# Nanobody side chains against a DoxX-like protein

The target is a DoxX-like protein from Actinomycetes.

Target sequence: MMLRLAGLVIAGTGAAHFAAPELFNPITKAAFPENTREWTYGVGAVEVALGLAVTSKKTRLLGLAGTAGYAYWLTSRVRAGRAEG

Starting nanobody, numbered sequentially along the chain: QVQLVEYGGGSVQAGGYLRLSCVASGSISSSDILGWYRQAPGKERELVASIVGDDFTDYADSVKGRFTISRDNAKNTVYLQMNSLKPEDTAVYYCAALLLGPDPSVYWGQGTQVTVSS

A model of the two together, with the target as the first chain:
């Protein structure tokens, strides 16, 4: 039950990238300073997929592992972007 | 549901300053994303500034160095300090809030007019 809600929150966060892409610029522009809009949509789509995977018991472990890897990767890019700026 | 109300608009001479406030009727979380948009007559609405958390910010190139976005979560308020105003900044300014969660929503204020005279 709790992990199903967590999956919906992750998927919802991903979907929000398509509703208001520019609001994510403080994070996405730091991580991807070129082609930021395309990257915003791309990471949004990845988050939707990961969130939906976490929501389902069949794919939950894969979704959690993918979310951890994605979070690590994105955090690394944001940190690198802020250090250069 | 959240309602956003903008304050602080008005008319000012070029080179002047204004501070806009946007007060939310409900609690805004530090994870929620806040921003200011503006729309001049005959133009599309454009992002002016956005803030995530307390210090992750972004600005449109046209306002960078002149405008500052900030938030006060205790007061459910987001601010836009506008310095060195130019006639090109004339627009209706809208507060926007993206509330994250399983059913994310974008909320908009009614807008406040800012007019910058030569």
């Amino acid at each position: 039950m709790m992990l199903r809600l967590a999956g919906l929150v992750i998927a919802g966060t991903g979907a929000a990238h398509f509703a208001a892409p520019e609001l994510f610029n403080p994070i996405t522009k730091a991580a991807f300073p070129e082609n930021t809009r395309e990257w915003t949509y791309g990471v949004g789509a990845v988050e939707v997929a990961l969130g939906l995977a976490v929501t389902s018991k069949k794919t939950r472990l894969l979704g959690l592992a993918g979310t951890a890897g994605y979070a690590y990767w994105l955090t690394s890019r944001v940190r690198a972007g802020r250090a250069e700026g | 549901q959240v309602q956003l109300v903008e304050y602080g608009g008005g008319s000012v001479q070029a080179g002047g300053y204004l501070r806009l406030s946007c007060v939310a009727s409900g609690s805004i979380s530090s994870s929620d994303i806040l921003g200011w948009y503006r729309q001049a007559p005959g133009k599309e609405r454009e992002l002016v500034a956005s803030i995530v958390g307390d210090d992750f910010t972004d600005y449109a190139d046209s306002v960078k160095g002149r405008f500052t976005i900030s938030r006060d979560n205790a007061k459910n308020t987001v601010y836009l300090q506008m310095n060195s105003l130019k006639p090109e900044d004339t627009a209706v300014y809208y507060c926007a809030a993206l509330l994250l969660g399983p059913d994310p929503s974008v909320y908009w204020g009614q807008g406040t007019q800012v007019t910058v005279s030569s």

All structures and binding effects described here are computed predictions, not measurements.

## CDR1 and CDR3

The first mutant, I33L, alters a CDR1 residue resting against target L23 and F24. Predicted affinity is much lower, so the starting design remains the incumbent, the best so far. No reliable binding pose emerges, suggesting that isoleucine's shape matters as well as its hydrophobicity.

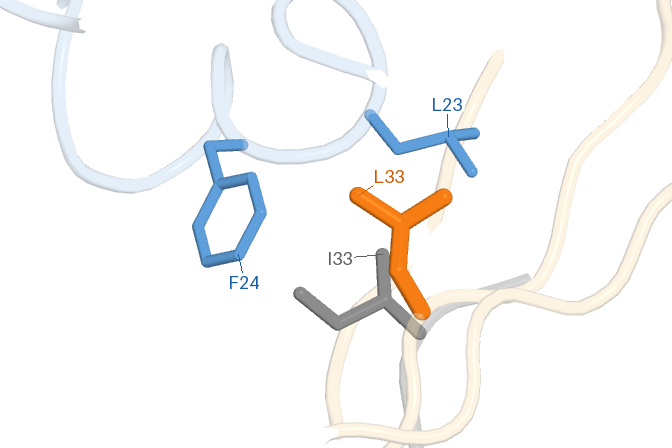
I33L overlaid on the starting pose by target L23 and F24, with the old side chain gray, the new one orange and the target blue. In every panel, a dashed line is a polar contact in that particular model; the description keeps to bonds found in a majority of the models.

In CDR3, P102Y+V106L replaces a proline touching target L5, L8 and V9 and a valine grazing A19 and A20. The mutant is expected to be a stronger binder and becomes the incumbent. Y102 lies against target L5 and L8, and L106 settles on A20. Larger side chains may cover these nonpolar spots better, though neither change is isolated.

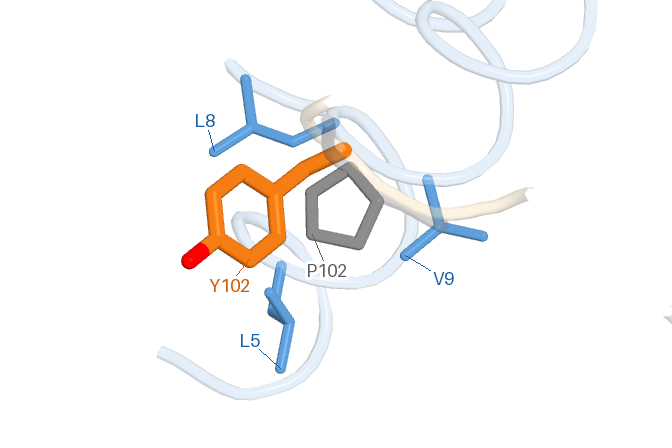
P102Y with target L5, L8 and V9.

## Pairing CDR2 with CDR3

S50M+L100Q changes a serine against target L23 and P26 and a leucine brushing T13, A16 and F24. Predicted affinity is far lower, and no dependable pose forms. Methionine may crowd a tight spot, or glutamine may be too polar for its surroundings.

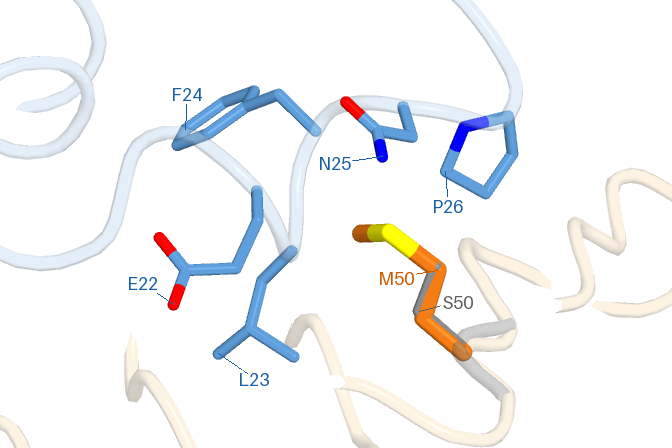
S50M overlaid on the incumbent's pose, with target E22, L23, F24, N25 and P26.

I51L+G101R involves two light contacts, the isoleucine with target P26 and the glycine with L8, V9, G12 and T13. A weaker binder is expected. L51 still grazes P26, but R101 finds no steady partner. Binder L98 gains target T13, while Y102 loses L8 and L106 loses A20, so arginine may be displacing CDR3.

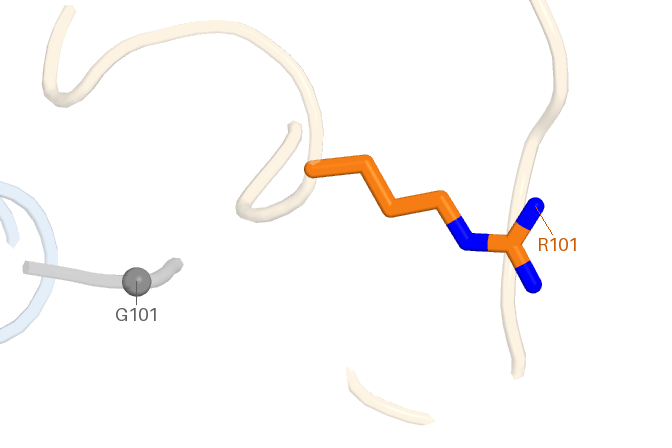
G101R, with the incumbent overlaid on the new pose.

D58L+Y102D takes the tyrosine off target L5 and L8 and replaces an aspartate that touches P26, hydrogen-bonds to N25 and forms a salt bridge with K29. Predicted affinity is much lower, with no convincing pose. Removing the polar bonds and placing a charge beside leucines could both be costly.

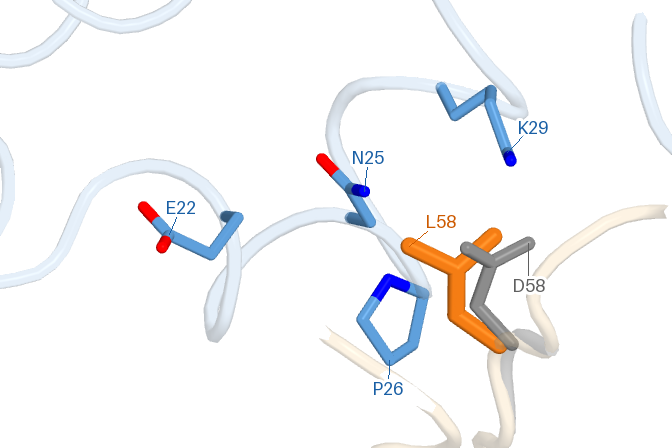
D58L overlaid on the incumbent's pose, with target E22, N25, P26 and K29.

In Y59D+L106F, the original tyrosine skims target K29 and the leucine sits on A20. This mutant is expected to be a weaker binder. D59 makes no lasting contact, despite the nearby lysine, and F106 moves to target L23. Binder S50 loses L23, L47 gains it and L100 gains F24, so the ring may be disturbing the local fit.

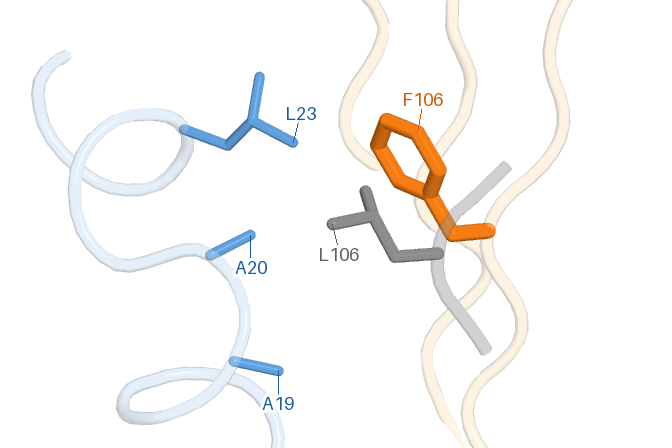
L106F with target A19, A20 and L23.

## Around binder L98 and F56

L98W enlarges a CDR3 residue nestled against target A16 and F24. Predicted affinity is far lower. W98 contacts G12, T13 and A16 and hydrogen-bonds to T13, but leaves F24. Binder Y37 trades packing on target L23 for a hydrogen bond to its backbone, Y102 loses L8, and P104 shifts from G12 to V9. The new bonds apparently cannot repay the disrupted packing.

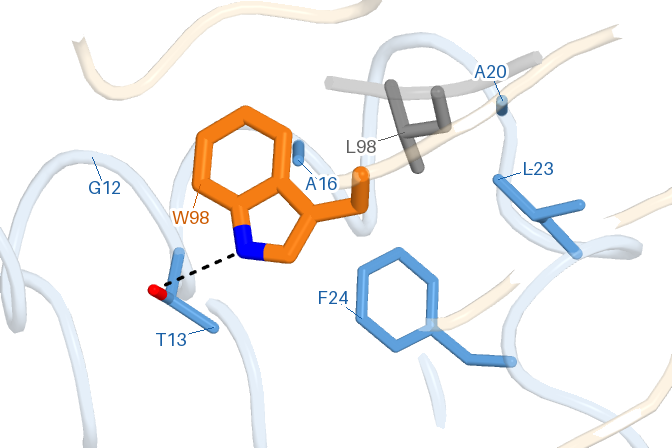
L98W with target G12, T13, A16, A20, L23 and F24.

L98Y+L106V puts tyrosine at the same site and shortens the leucine on target A20. The expected result is a weaker binder. Y98 also leaves F24 and hydrogen-bonds to T13, while V106 touches A16 and A20. Binder Y37 makes the same trade, F56 loses target I27 and Y102 loses L8, again suggesting a poor fit for a ring at 98.

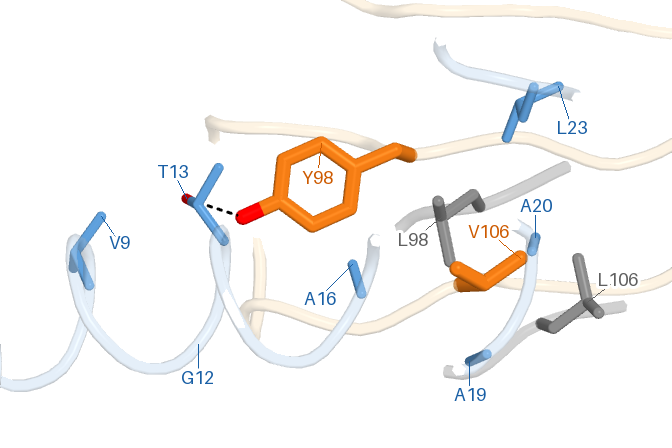
L98Y+L106V with target V9, G12, T13, A16, A19, A20 and L23.

L98Y+Y102S combines that tyrosine with a serine in place of the ring on target L5 and L8. Again, predicted affinity is lower. Y98 hydrogen-bonds to both the side chain and backbone of T13, but S102 has no stable contact, and binder Y37 and P104 shift as with tryptophan. Lost nonpolar packing probably outweighs the polar gains.

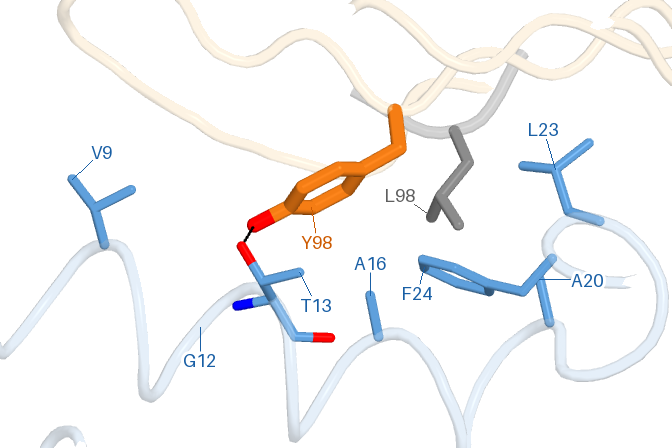
L98Y with target V9, G12, T13, A16, A20, L23 and F24.

F56K+L106Q replaces a CDR2 ring lying against target I27 and R82, along with the leucine on A20. This is expected to be a much weaker binder, and its pose is unresolved. Both sites lose hydrophobic side chains, and the lysine may also repel R82.

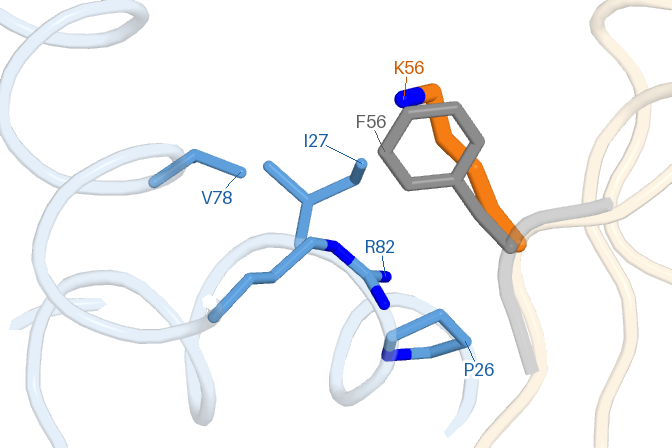
F56K overlaid on the incumbent's pose, with target P26, I27, V78 and R82.

L98I+Y102W keeps similar chemistry against target A16 and F24, and against L5 and L8. Predicted affinity is far lower. I98 retains its partners and adds L23, but W102 only brushes V9. Binder P104 gains V9 and F56 loses I27. Losing the L5 and L8 patch is a plausible cause, though isoleucine may contribute.

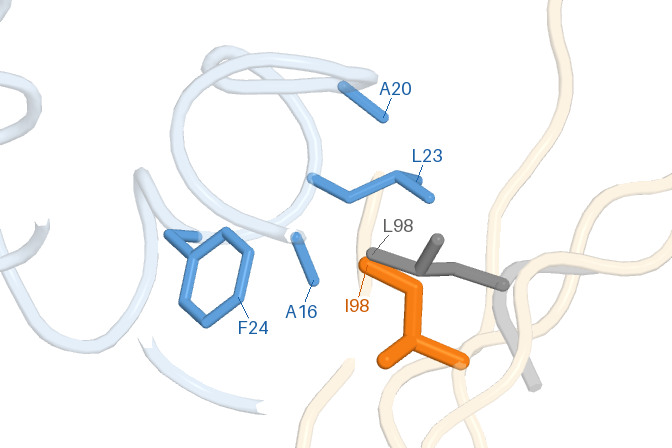
L98I with target A16, A20, L23 and F24.

## Binder G101 and the edges of the interface

L34M+G101S changes a CDR1 leucine grazing target L23 and the glycine skimming L8, V9, G12 and T13. A much weaker binder is expected. M34 still grazes L23, S101 makes no steady contact, and binder Y102 loses target L8, hinting at a shifted loop.

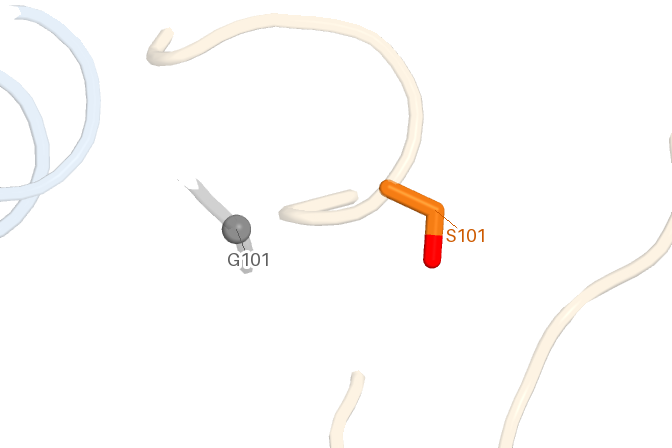
G101S from L34M+G101S, with the incumbent overlaid on the new pose.

G101S alone tests that glycine's approach to the target helix. Predicted affinity is lower, though less sharply than for the pair. As with arginine, position 101 loses contact and Y102 leaves target L8. The loop probably needs glycine's small size or backbone freedom.

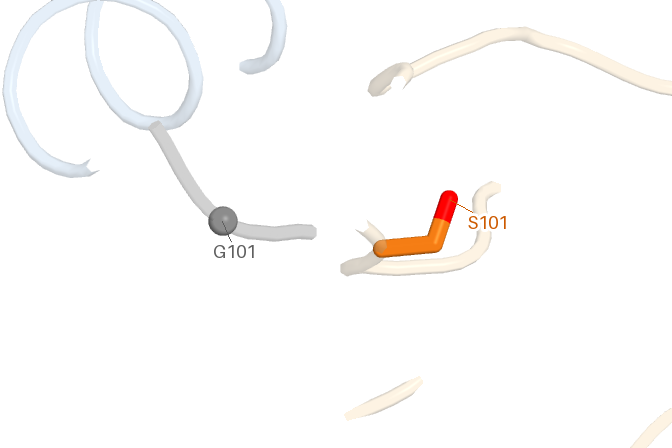
G101S alone, with the incumbent overlaid on the new pose.

D54T+Y59M alters two CDR2 residues: the aspartate has no steady partner, and the tyrosine only skims target K29. Predicted affinity is higher, and both changes join the incumbent. T54 and M59 engage the target no more than their predecessors, so contacts do not explain the gain.

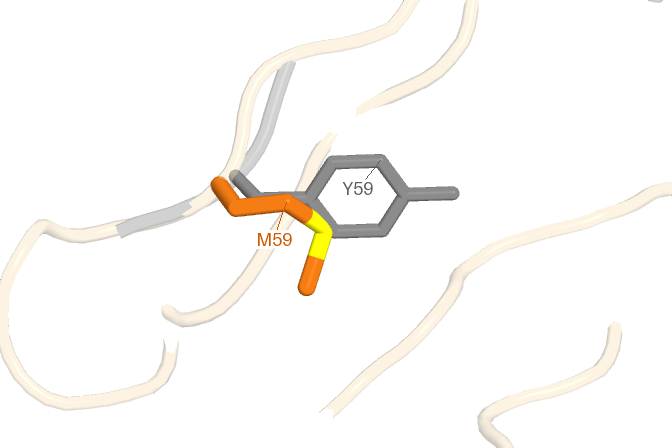
Y59M, with no target residue close enough to draw.

L34I+D58T changes the leucine grazing target L23 and the aspartate that engages N25, P26 and K29. The mutant is expected to be a weaker binder. I34 remains peripheral, while T58 touches N25 and P26 without the hydrogen bond or salt bridge. Losing the carboxylate is the likelier cause.

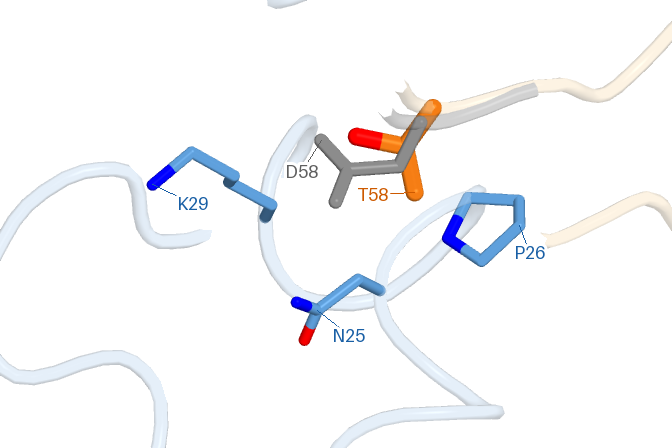
D58T with target N25, P26 and K29.

L34M now appears alone, at that same light contact with target L23. Predicted affinity is higher, making this the incumbent. M34 still only grazes L23, but binder L100 settles onto target T13 and F24, and G101 forms a backbone-to-backbone hydrogen bond with T13. Methionine seems to help indirectly by seating CDR3, which may explain why it offered no benefit alongside G101S.

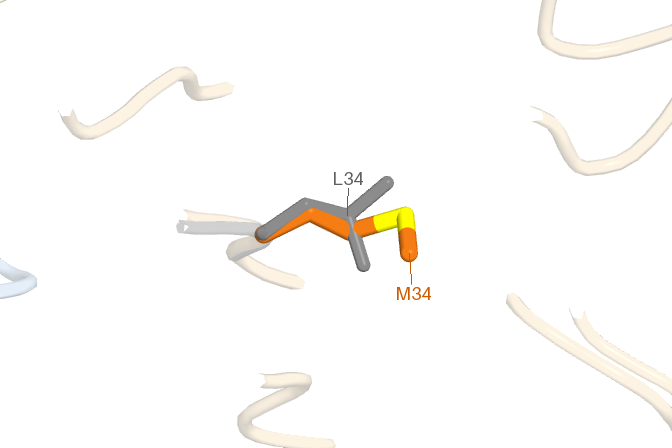
L34M, with no target residue close enough to draw.

## The surface around target L23 and F24

M34R+S50A replaces that methionine and a serine that now hydrogen-bonds to the backbone of target L23 while touching L23 and P26. A weaker binder is expected. R34 grazes L23, and A50 keeps the packing but cannot make the bond. Binder V52 gains target I27, but L100 loses F24 and G101 loses its hydrogen bonds to T13. Either the missing hydroxyl or an unsettled CDR3 could be responsible.

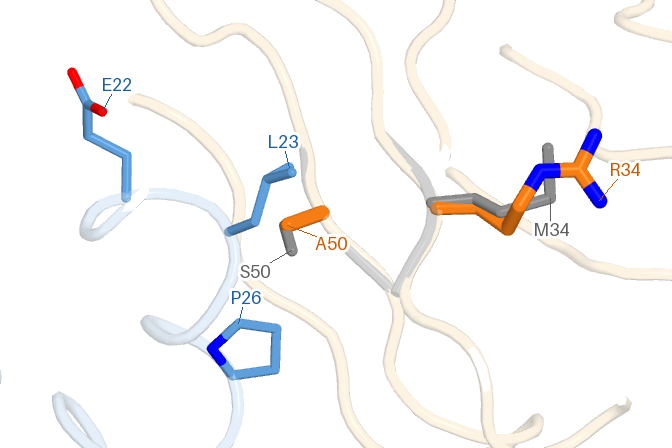
M34R+S50A with target E22, L23 and P26.

L100F enlarges the leucine against target T13 and F24. Predicted affinity is much lower. F100 keeps both partners, but binder G101 loses its hydrogen bonds to T13 and Y102 loses its hold on V9. The ring probably props the loop away from the helix.

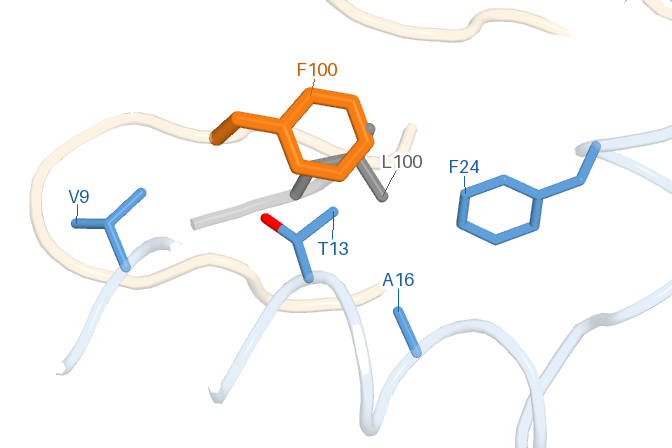
L100F with target V9, T13, A16 and F24.

## What this target wants

The best design carries L34M+D54T+Y59M+P102Y+V106L. It is expected to be a much stronger binder than the starting nanobody, and its modelled interface is confident.

Final sequence: QVQLVEYGGGSVQAGGYLRLSCVASGSISSSDIMGWYRQAPGKERELVASIVGTDFTDMADSVKGRFTISRDNAKNTVYLQMNSLKPEDTAVYYCAALLLGYDPSLYWGQGTQVTVSS

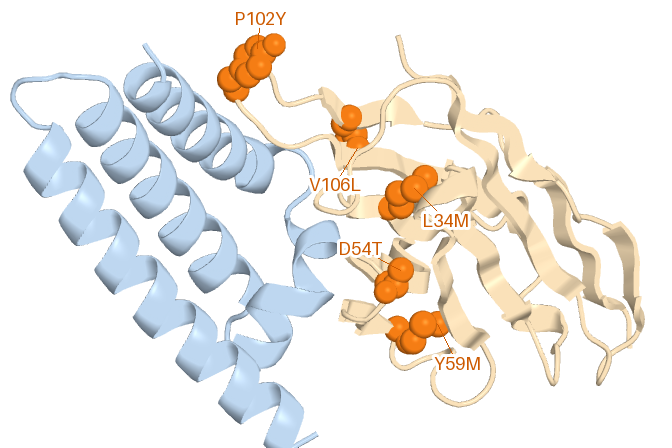
The final complex, with the target pale blue, the binder pale orange and the changed side chains as orange spheres.

The predictions favor closely fitted nonpolar side chains: binder I33, L98 and L100 around target F24, Y102 on L5, L8 and V9, P104 on G12 and A16, L106 on A20, and F56 on I27 and R82. Binder G101 lets the loop hydrogen-bond to target T13, apparently helped by M34.

They also favor keeping the polar anchors: binder D58 with target N25 and K29, S50 with the L23 backbone, and Y37, which is never varied, with E22. Binder T54 and M59 help as a pair, for unclear reasons.

The changes to avoid, by these predictions, are leucine at binder position 33, aromatic rings at 98 or 100, and side chains at 101. Polar replacements at 56, 102 and 106 also look unfavorable, though they appear only alongside other changes.